# Side-chain replacements in a minibinder against ModE

A proline in a loop near the N-terminus is the landmark of this site on ModE, a transcriptional regulator from Alphaproteobacteria. Beside it runs a helix bearing alanines, leucines and charged residues. The binder is a 69-residue protein with three helices.

Target sequence: MARRRTAAISGDPAGEQAGPGLSIRLDPAPGLRIGPGKVRLLEEIGRNGSISAAGRALGMSYRRAWELVEDLNRGLGRPVVETAAGGAGGGGARLTRLGERVIREYRSIEAEAHAAALPRLLALLRPEEDGEPGGA

Starting binder: FDENLKVSKEELSEMIDDLYDVYLEHLGEGVAEKVAEPSFKEVEKADEEEKKVIYYFLKRLEEGAKGLQ

Structure prediction before any mutation:
Amino acid sequence: MARRRTAAISGDPAGEQAGPGLSIRLDPAPGLRIGPGKVRLLEEIGRNGSISAAGRALGMSYRRAWELVEDLNRGLGRPVVETAAGGAGGGGARLTRLGERVIREYRSIEAEAHAAALPRLLALLRPEEDGEPGGA
Amino acid sequence: FDENLKVSKEELSEMIDDLYDVYLEHLGEGVAEKVAEPSFKEVEKADEEEKKVIYYFLKRLEEGAKGLQ
Repeated sequence: MARRRTAAISGDPAGEQAGPGLSIRLDPAPGLRIGPGKVRLLEEIGRNGSISAAGRALGMSYRRAWELVEDLNRGLGRPVVETAAGGAGGGGARLTRLGERVIREYRSIEAEAHAAALPRLLALLRPEEDGEPGGA
Repeated sequence: FDENLKVSKEELSEMIDDLYDVYLEHLGEGVAEKVAEPSFKEVEKADEEEKKVIYYFLKRLEEGAKGLQ
């Protein structure tokens, strides 16, 4: 039983960027995991209209971005992104309705989970009442 | 977690306002209200340590919300 309750929470070096909060990954089906990285990629594809441009915005190669999209398509059984030939500049991409839904559901779950956790985490950090009667 | 972090209630409220606007635009009023209302309530009664916790929660939400914009 590691009573290391708060070393990481109190600003210790471990997890410097990870202050209080949640890390959320969804496993809606066997072998399918949806975390913040895939969701951010979908958002960038919707913003940029191109898998290549979305990858650049996130600092990942086109191949890596394409693989993440294909993983989502395969796991969900339907496309989250459609590529279209013949756009200005040759080729483009856009979110399908399923792709947009994945984003909306993930961000809604994320937001609501954080809101629900906030008062509970604050309660954990609150000092106990002055001196429990100890007599126990 | 930075034990020396100092953050004002005004800064926290501004962060909540910004999040509310993003959520309202992209996820709908229900999500926006479910996030903002409890956050404002906690800010109003927060002591110095609690303000730091609220700050980090809001920062995590901000990182996610950037993707929506």

All structures and binding effects described here are computed, and however plausible, none has been measured. Each variant is made from and compared with the working design, the best so far. Replaced residues always belong to the binder.

## 1. Positions 3, 42 and 68

Glu3 to Asn, Glu42 to Arg and Leu68 to Phe give a poorer predicted binder. Glu42, in helix 2, originally lies against the target's Leu118, Pro119 and Leu122, and arginine may be repelled by the target's nearby Arg126. The variant has no reliable pose to confirm this and is set aside.

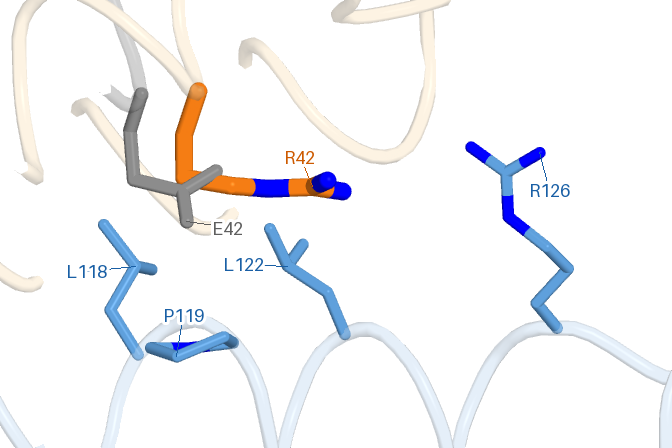
Glu42 to Arg near Leu118, Pro119, Leu122 and Arg126, with the old side chain gray, the new one orange and target residues blue. These views use one predicted model apiece and draw its polar contacts as dashes; only those that persist from model to model count as bonds in the text.

## 2. Positions 38, 57 and 68

Pro38 to Ala, Phe57 to Leu and Leu68 to Phe leave predicted binding about level. Ala38 rests on the target's Ala115, which proline only grazed. In helix 3, the smaller Leu57 keeps the target's Gly21, Leu118 and Leu121 but loses Pro20, His114 and Ala117. Phe68 meets the target's Arg107 as leucine did. These effects may cancel, and the working design stands.

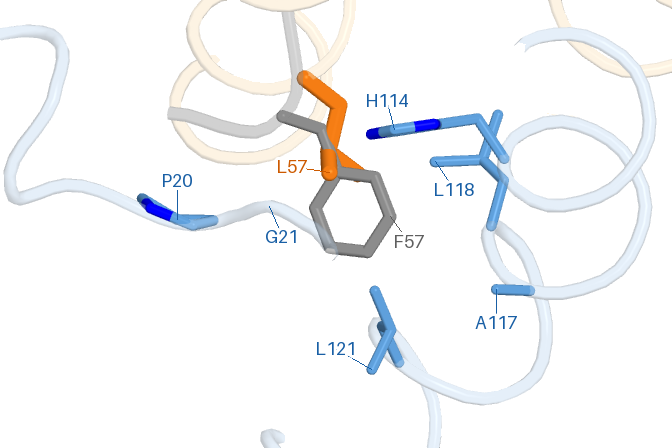
Phe57 to Leu among the target's Pro20, Gly21, His114, Ala117, Leu118 and Leu121.

## 3. Positions 3, 27 and 34

Glu3 to Lys, Leu27 to Phe and Lys34 to Gly bring a predicted loss and are discarded. The new placement is uncertain, but glycine cannot form Lys34's salt bridge with the target's Glu112 and may loosen helix 2. Phenylalanine may also fit badly where Leu27 lies against the target's Arg104 and Arg107.

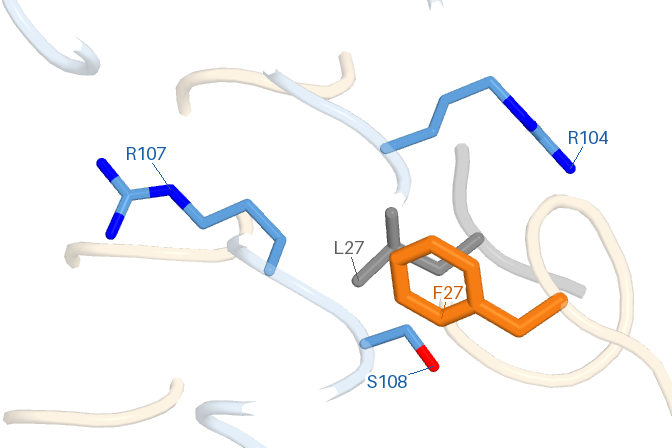
Leu27 to Phe beside the target's Arg104, Arg107 and Ser108.

## 4. Positions 38, 57 and 67

With Pro38 to Val, Phe57 to Tyr and Gly67 to Lys, the design is predicted to bind worse, so none is kept. No dependable pose emerges. Tyrosine may push a hydroxyl into Phe57's largely nonpolar surroundings, while lysine adds positive charge where Gly67's backbone hydrogen-bonds to the target's Arg47.

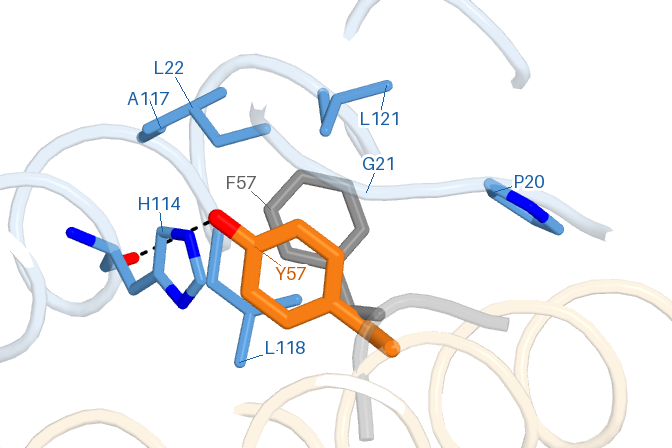
Phe57 to Tyr near the target's Pro20, His114, Leu118 and Leu121.

## 5. Positions 57, 64 and 68

Phe57 to Leu, Gly64 to Gln and Leu68 to Trp are a predicted loss and are dropped. Leu57 was tolerated in variant 2, so suspicion falls on the others. Gly64's backbone hydrogen-bonds to the target's Arg107, which Leu68 also touches. Added bulk could crowd this arginine, although the pose is too doubtful to tell.

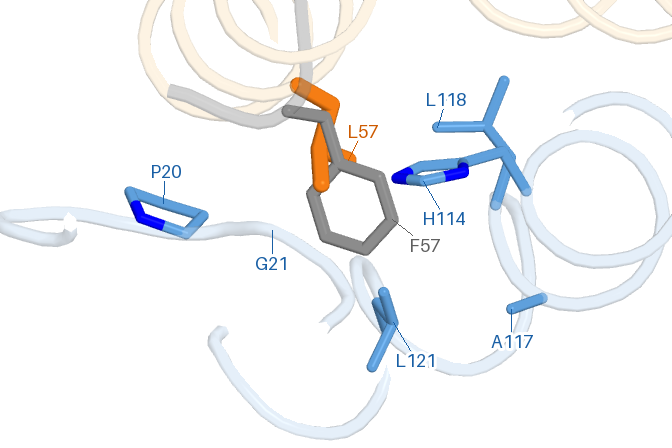
Phe57 to Leu with the target's Pro20, Gly21, Leu118 and Leu121.

## 6. Positions 3, 27 and 63

Glu3 to Phe, Leu27 to Gln and Glu63 to Gln make a poorer predicted binder, which is rejected. Its position on the target is unresolved. Glu3 had no steady contact and Glu63 only brushed the target's Arg40, so the likelier cause is losing Leu27's fit against the arginine stems.

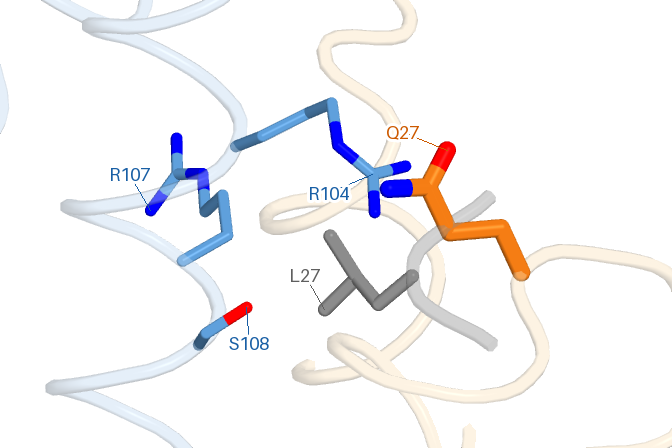
Leu27 to Gln, overlaid on the earlier pose, by the target's Arg104, Arg107 and Ser108.

## 7. Positions 23, 60 and 66

A variant with Tyr23 to Arg, Arg60 to Tyr and Lys66 to Leu is predicted to bind worse and goes no further. Arg60 originally hydrogen-bonds to the target's Ser23 and to the backbone of Gly19 and Leu22, a network tyrosine is unlikely to reproduce. Tyr23's ring on the target's Ala111 is also removed. No trustworthy pose shows which matters more.

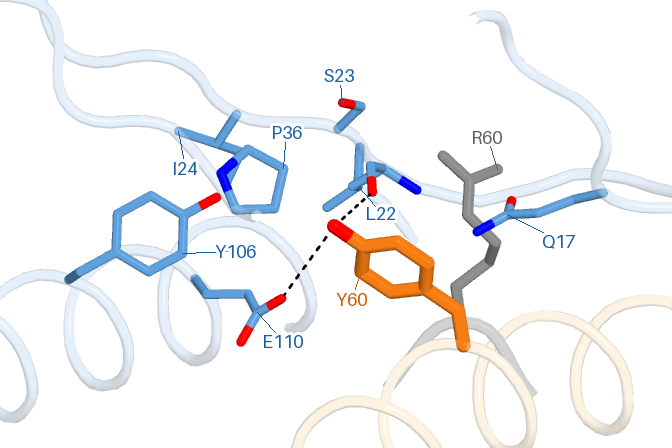
Arg60 to Tyr with target residues including Leu22, Ser23, Tyr106 and Glu110.

## 8. Positions 23, 42 and 69

Tyr23 to Gly, Glu42 to Lys and Gln69 to Glu produce a predicted loss and are not retained. The binding geometry is unclear. Glycine leaves no side chain to cover the target's Ala111, and position 42 again turns positive. Gln69 bonded to the target's Arg47 through its backbone, which glutamate could in principle preserve.

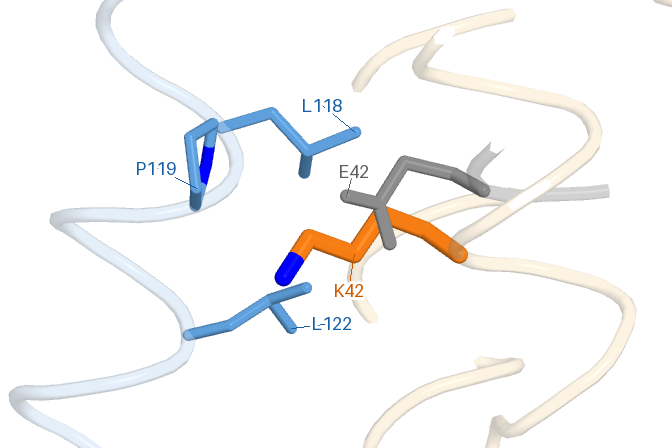
Glu42 to Lys near the target's Leu118, Pro119 and Leu122.

## 9. Positions 1, 27 and 61

Phe1 to Ala, Leu27 to Lys and Leu61 to Gln yield a poorer predicted binder, leaving the working design unchanged. Without a credible pose, the reasons are inferred. Lys27 would face the target's positive Arg104 and Arg107, Gln61 makes the contact with its His114 polar, and Ala1 lacks the ring that met its Pro20.

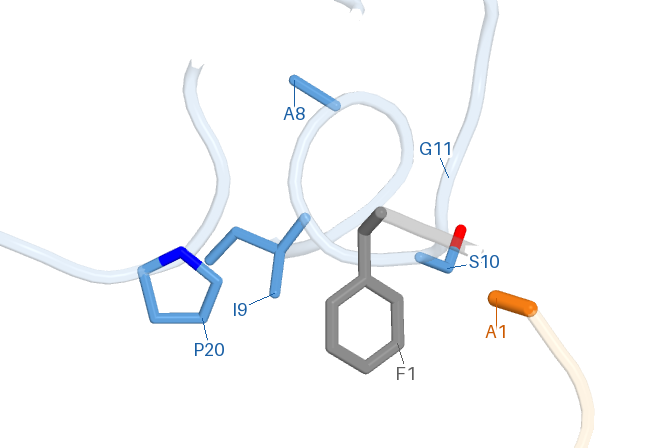
Phe1 to Ala, superimposed on the earlier pose, near the target's Ala8 to Gly11 and Pro20.

## 10. Positions 3, 27 and 54

Glu3 to Gln, Leu27 to Tyr and Ile54 to Leu are a predicted loss and are abandoned. The complex is poorly defined. Leucine could alter how position 54 meets the target's Leu122, but another failure at 27 suggests that the surface along its arginines suits leucine's particular size and shape.

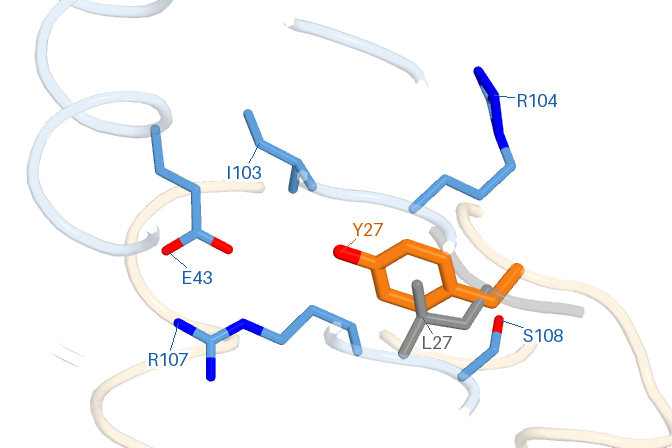
Leu27 to Tyr near the target's Glu43, Ile103, Arg104, Arg107 and Ser108.

## 11. Positions 1, 53 and 56

After Phe1 to Ile, Val53 to Glu and Tyr56 to Phe, the design is predicted to bind worse and is discarded. All three original residues touch the target's Pro20, and Val53 also meets its Leu122 and Leu125. Burying a carboxylate there is the most plausible cost, though the pose remains uncertain.

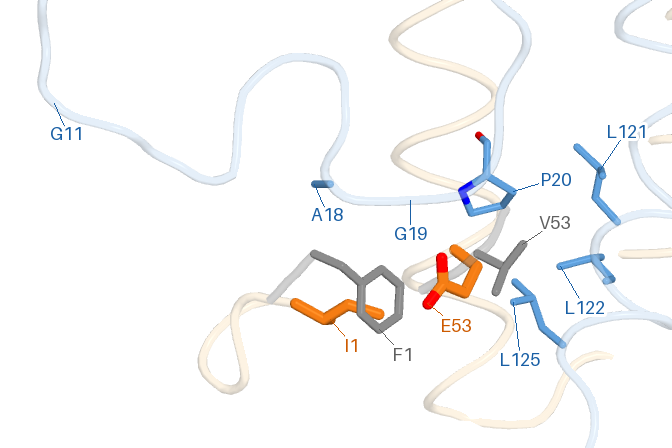
Val53 to Glu and Phe1 to Ile around the target's Pro20, Leu121, Leu122 and Leu125.

## 12. Positions 33, 37 and 59

Glu33 to Val, Glu37 to Lys and Lys59 to Leu give a poorer predicted binder, with no reliable placement, and are set aside. None of the original residues touches the target steadily, so contacts do not explain the result.

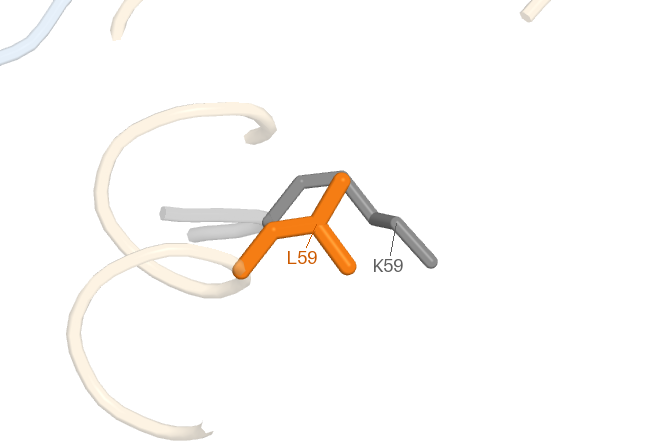
Lys59 to Leu, laid onto the earlier pose, with no target residue close enough to draw.

## 13. Positions 27 and 60

Leu27 to Ala and Arg60 to Met amount to a predicted loss, and neither is kept. Alanine probably falls short of the target's arginines, while methionine has length but cannot donate Arg60's hydrogen bonds to the target loop. The unsettled pose cannot separate these effects.

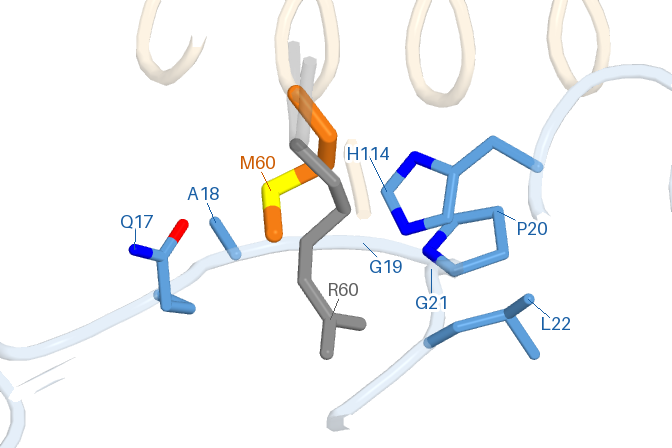
Arg60 to Met beside the target's Gln17 to Leu22 and His114.

## 14. Positions 22, 38 and 57

Val22 to Ile, Pro38 to Gln and Phe57 to Met give a better predicted binder, which becomes the working design. Gln38 reaches the target's Ala115 and Pro119, and removing proline may regularize helix 2. Flexible, nonpolar Met57 keeps the target's Pro20, Gly21, Leu118 and Leu121 while releasing His114 and Ala117. Position 22 makes no steady contact before or after. The credit cannot be divided.

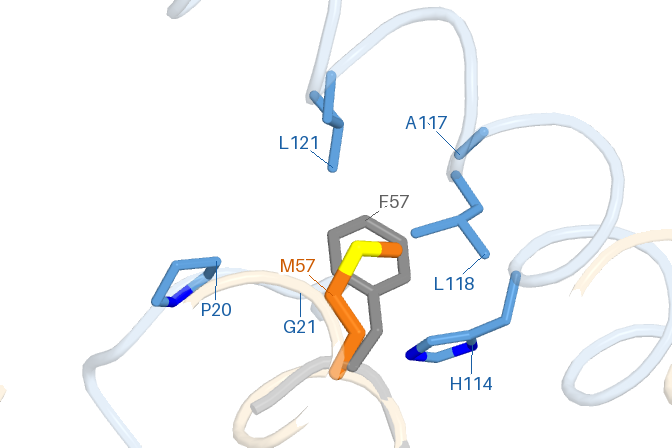
Phe57 to Met among the target's Pro20, Gly21, His114, Ala117, Leu118 and Leu121.

## 15. Positions 33 and 39

Glu33 to Val and Ser39 to Ile bring a large predicted gain, and both are carried forward. Ser39 scarcely reached the target's Leu118, whereas isoleucine covers both Leu118 and Ala115. Val35 gains the target's Glu112 and Ala115, and Ile54 gains Leu118. Meanwhile, Lys34, Gln38 and Glu42 lose packing against Glu112, Pro119 and Leu122, respectively. Val33 makes no steady contact, so filling the nonpolar gap at 39 is the likelier cause, though it is not tested alone.

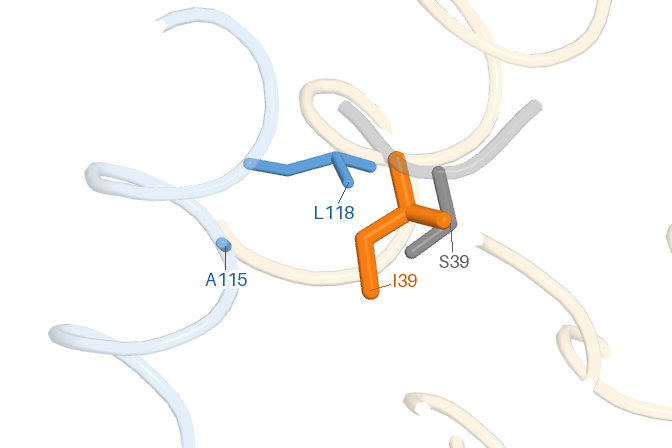
Ser39 to Ile against the target's Ala115 and Leu118.

## 16. Positions 1, 26 and 40

With Phe1 to Leu, His26 to Tyr and Phe40 to Leu, the design is predicted to bind better, and all three are adopted. Leu1 gives up the target's Pro20, Tyr26 only skims its Arg104 as histidine did, and position 40 still has no steady contact. Lys34 regains its packing on the target's Glu112, but the contacts explain little of the gain.

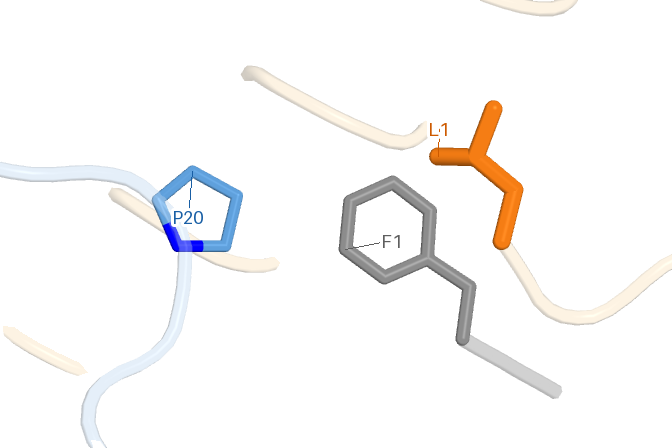
Phe1 to Leu near the target's Pro20.

## What the site favors

The best design combines the replacements of variants 14, 15 and 16. It is a far better predicted binder than the start, with a confidently modelled interface.

Final binder: LDENLKVSKEELSEMIDDLYDIYLEYLGEGVAVKVAEQILKEVEKADEEEKKVIYYMLKRLEEGAKGLQ

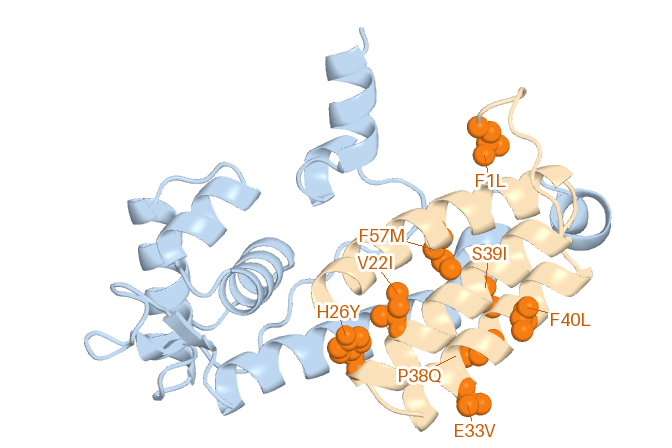
The final complex, with the target pale blue, the binder pale orange and side chains that differ from the start as orange spheres.

The predictions favor nonpolar cover for the target's Pro20 and its helical face from Ala111 to Leu125. Branched side chains at binder positions 35, 39, 53 and 54 supply much of it, with methionine at 57, Leu61 on the target's His114, and tyrosines at 23 and 56. Glutamine in place of proline at 38 also meets the target's Ala115.

Around this core, the models retain Leu27 against the target's Arg104 and Arg107, Arg60 bonded to its loop backbone, and salt bridges from Lys34 to its Glu112 and Glu50 to its Arg126. The binder's backbone at 64, 66 and 67 bonds to the target's Arg107 and Arg47.

The predictions disfavor replacing Tyr23, Leu27 or Arg60, positive charge at 42, charge at 53, and bulk at 64 or 67. Each caution is tentative, since it rests on variants with several replacements and uncertain poses.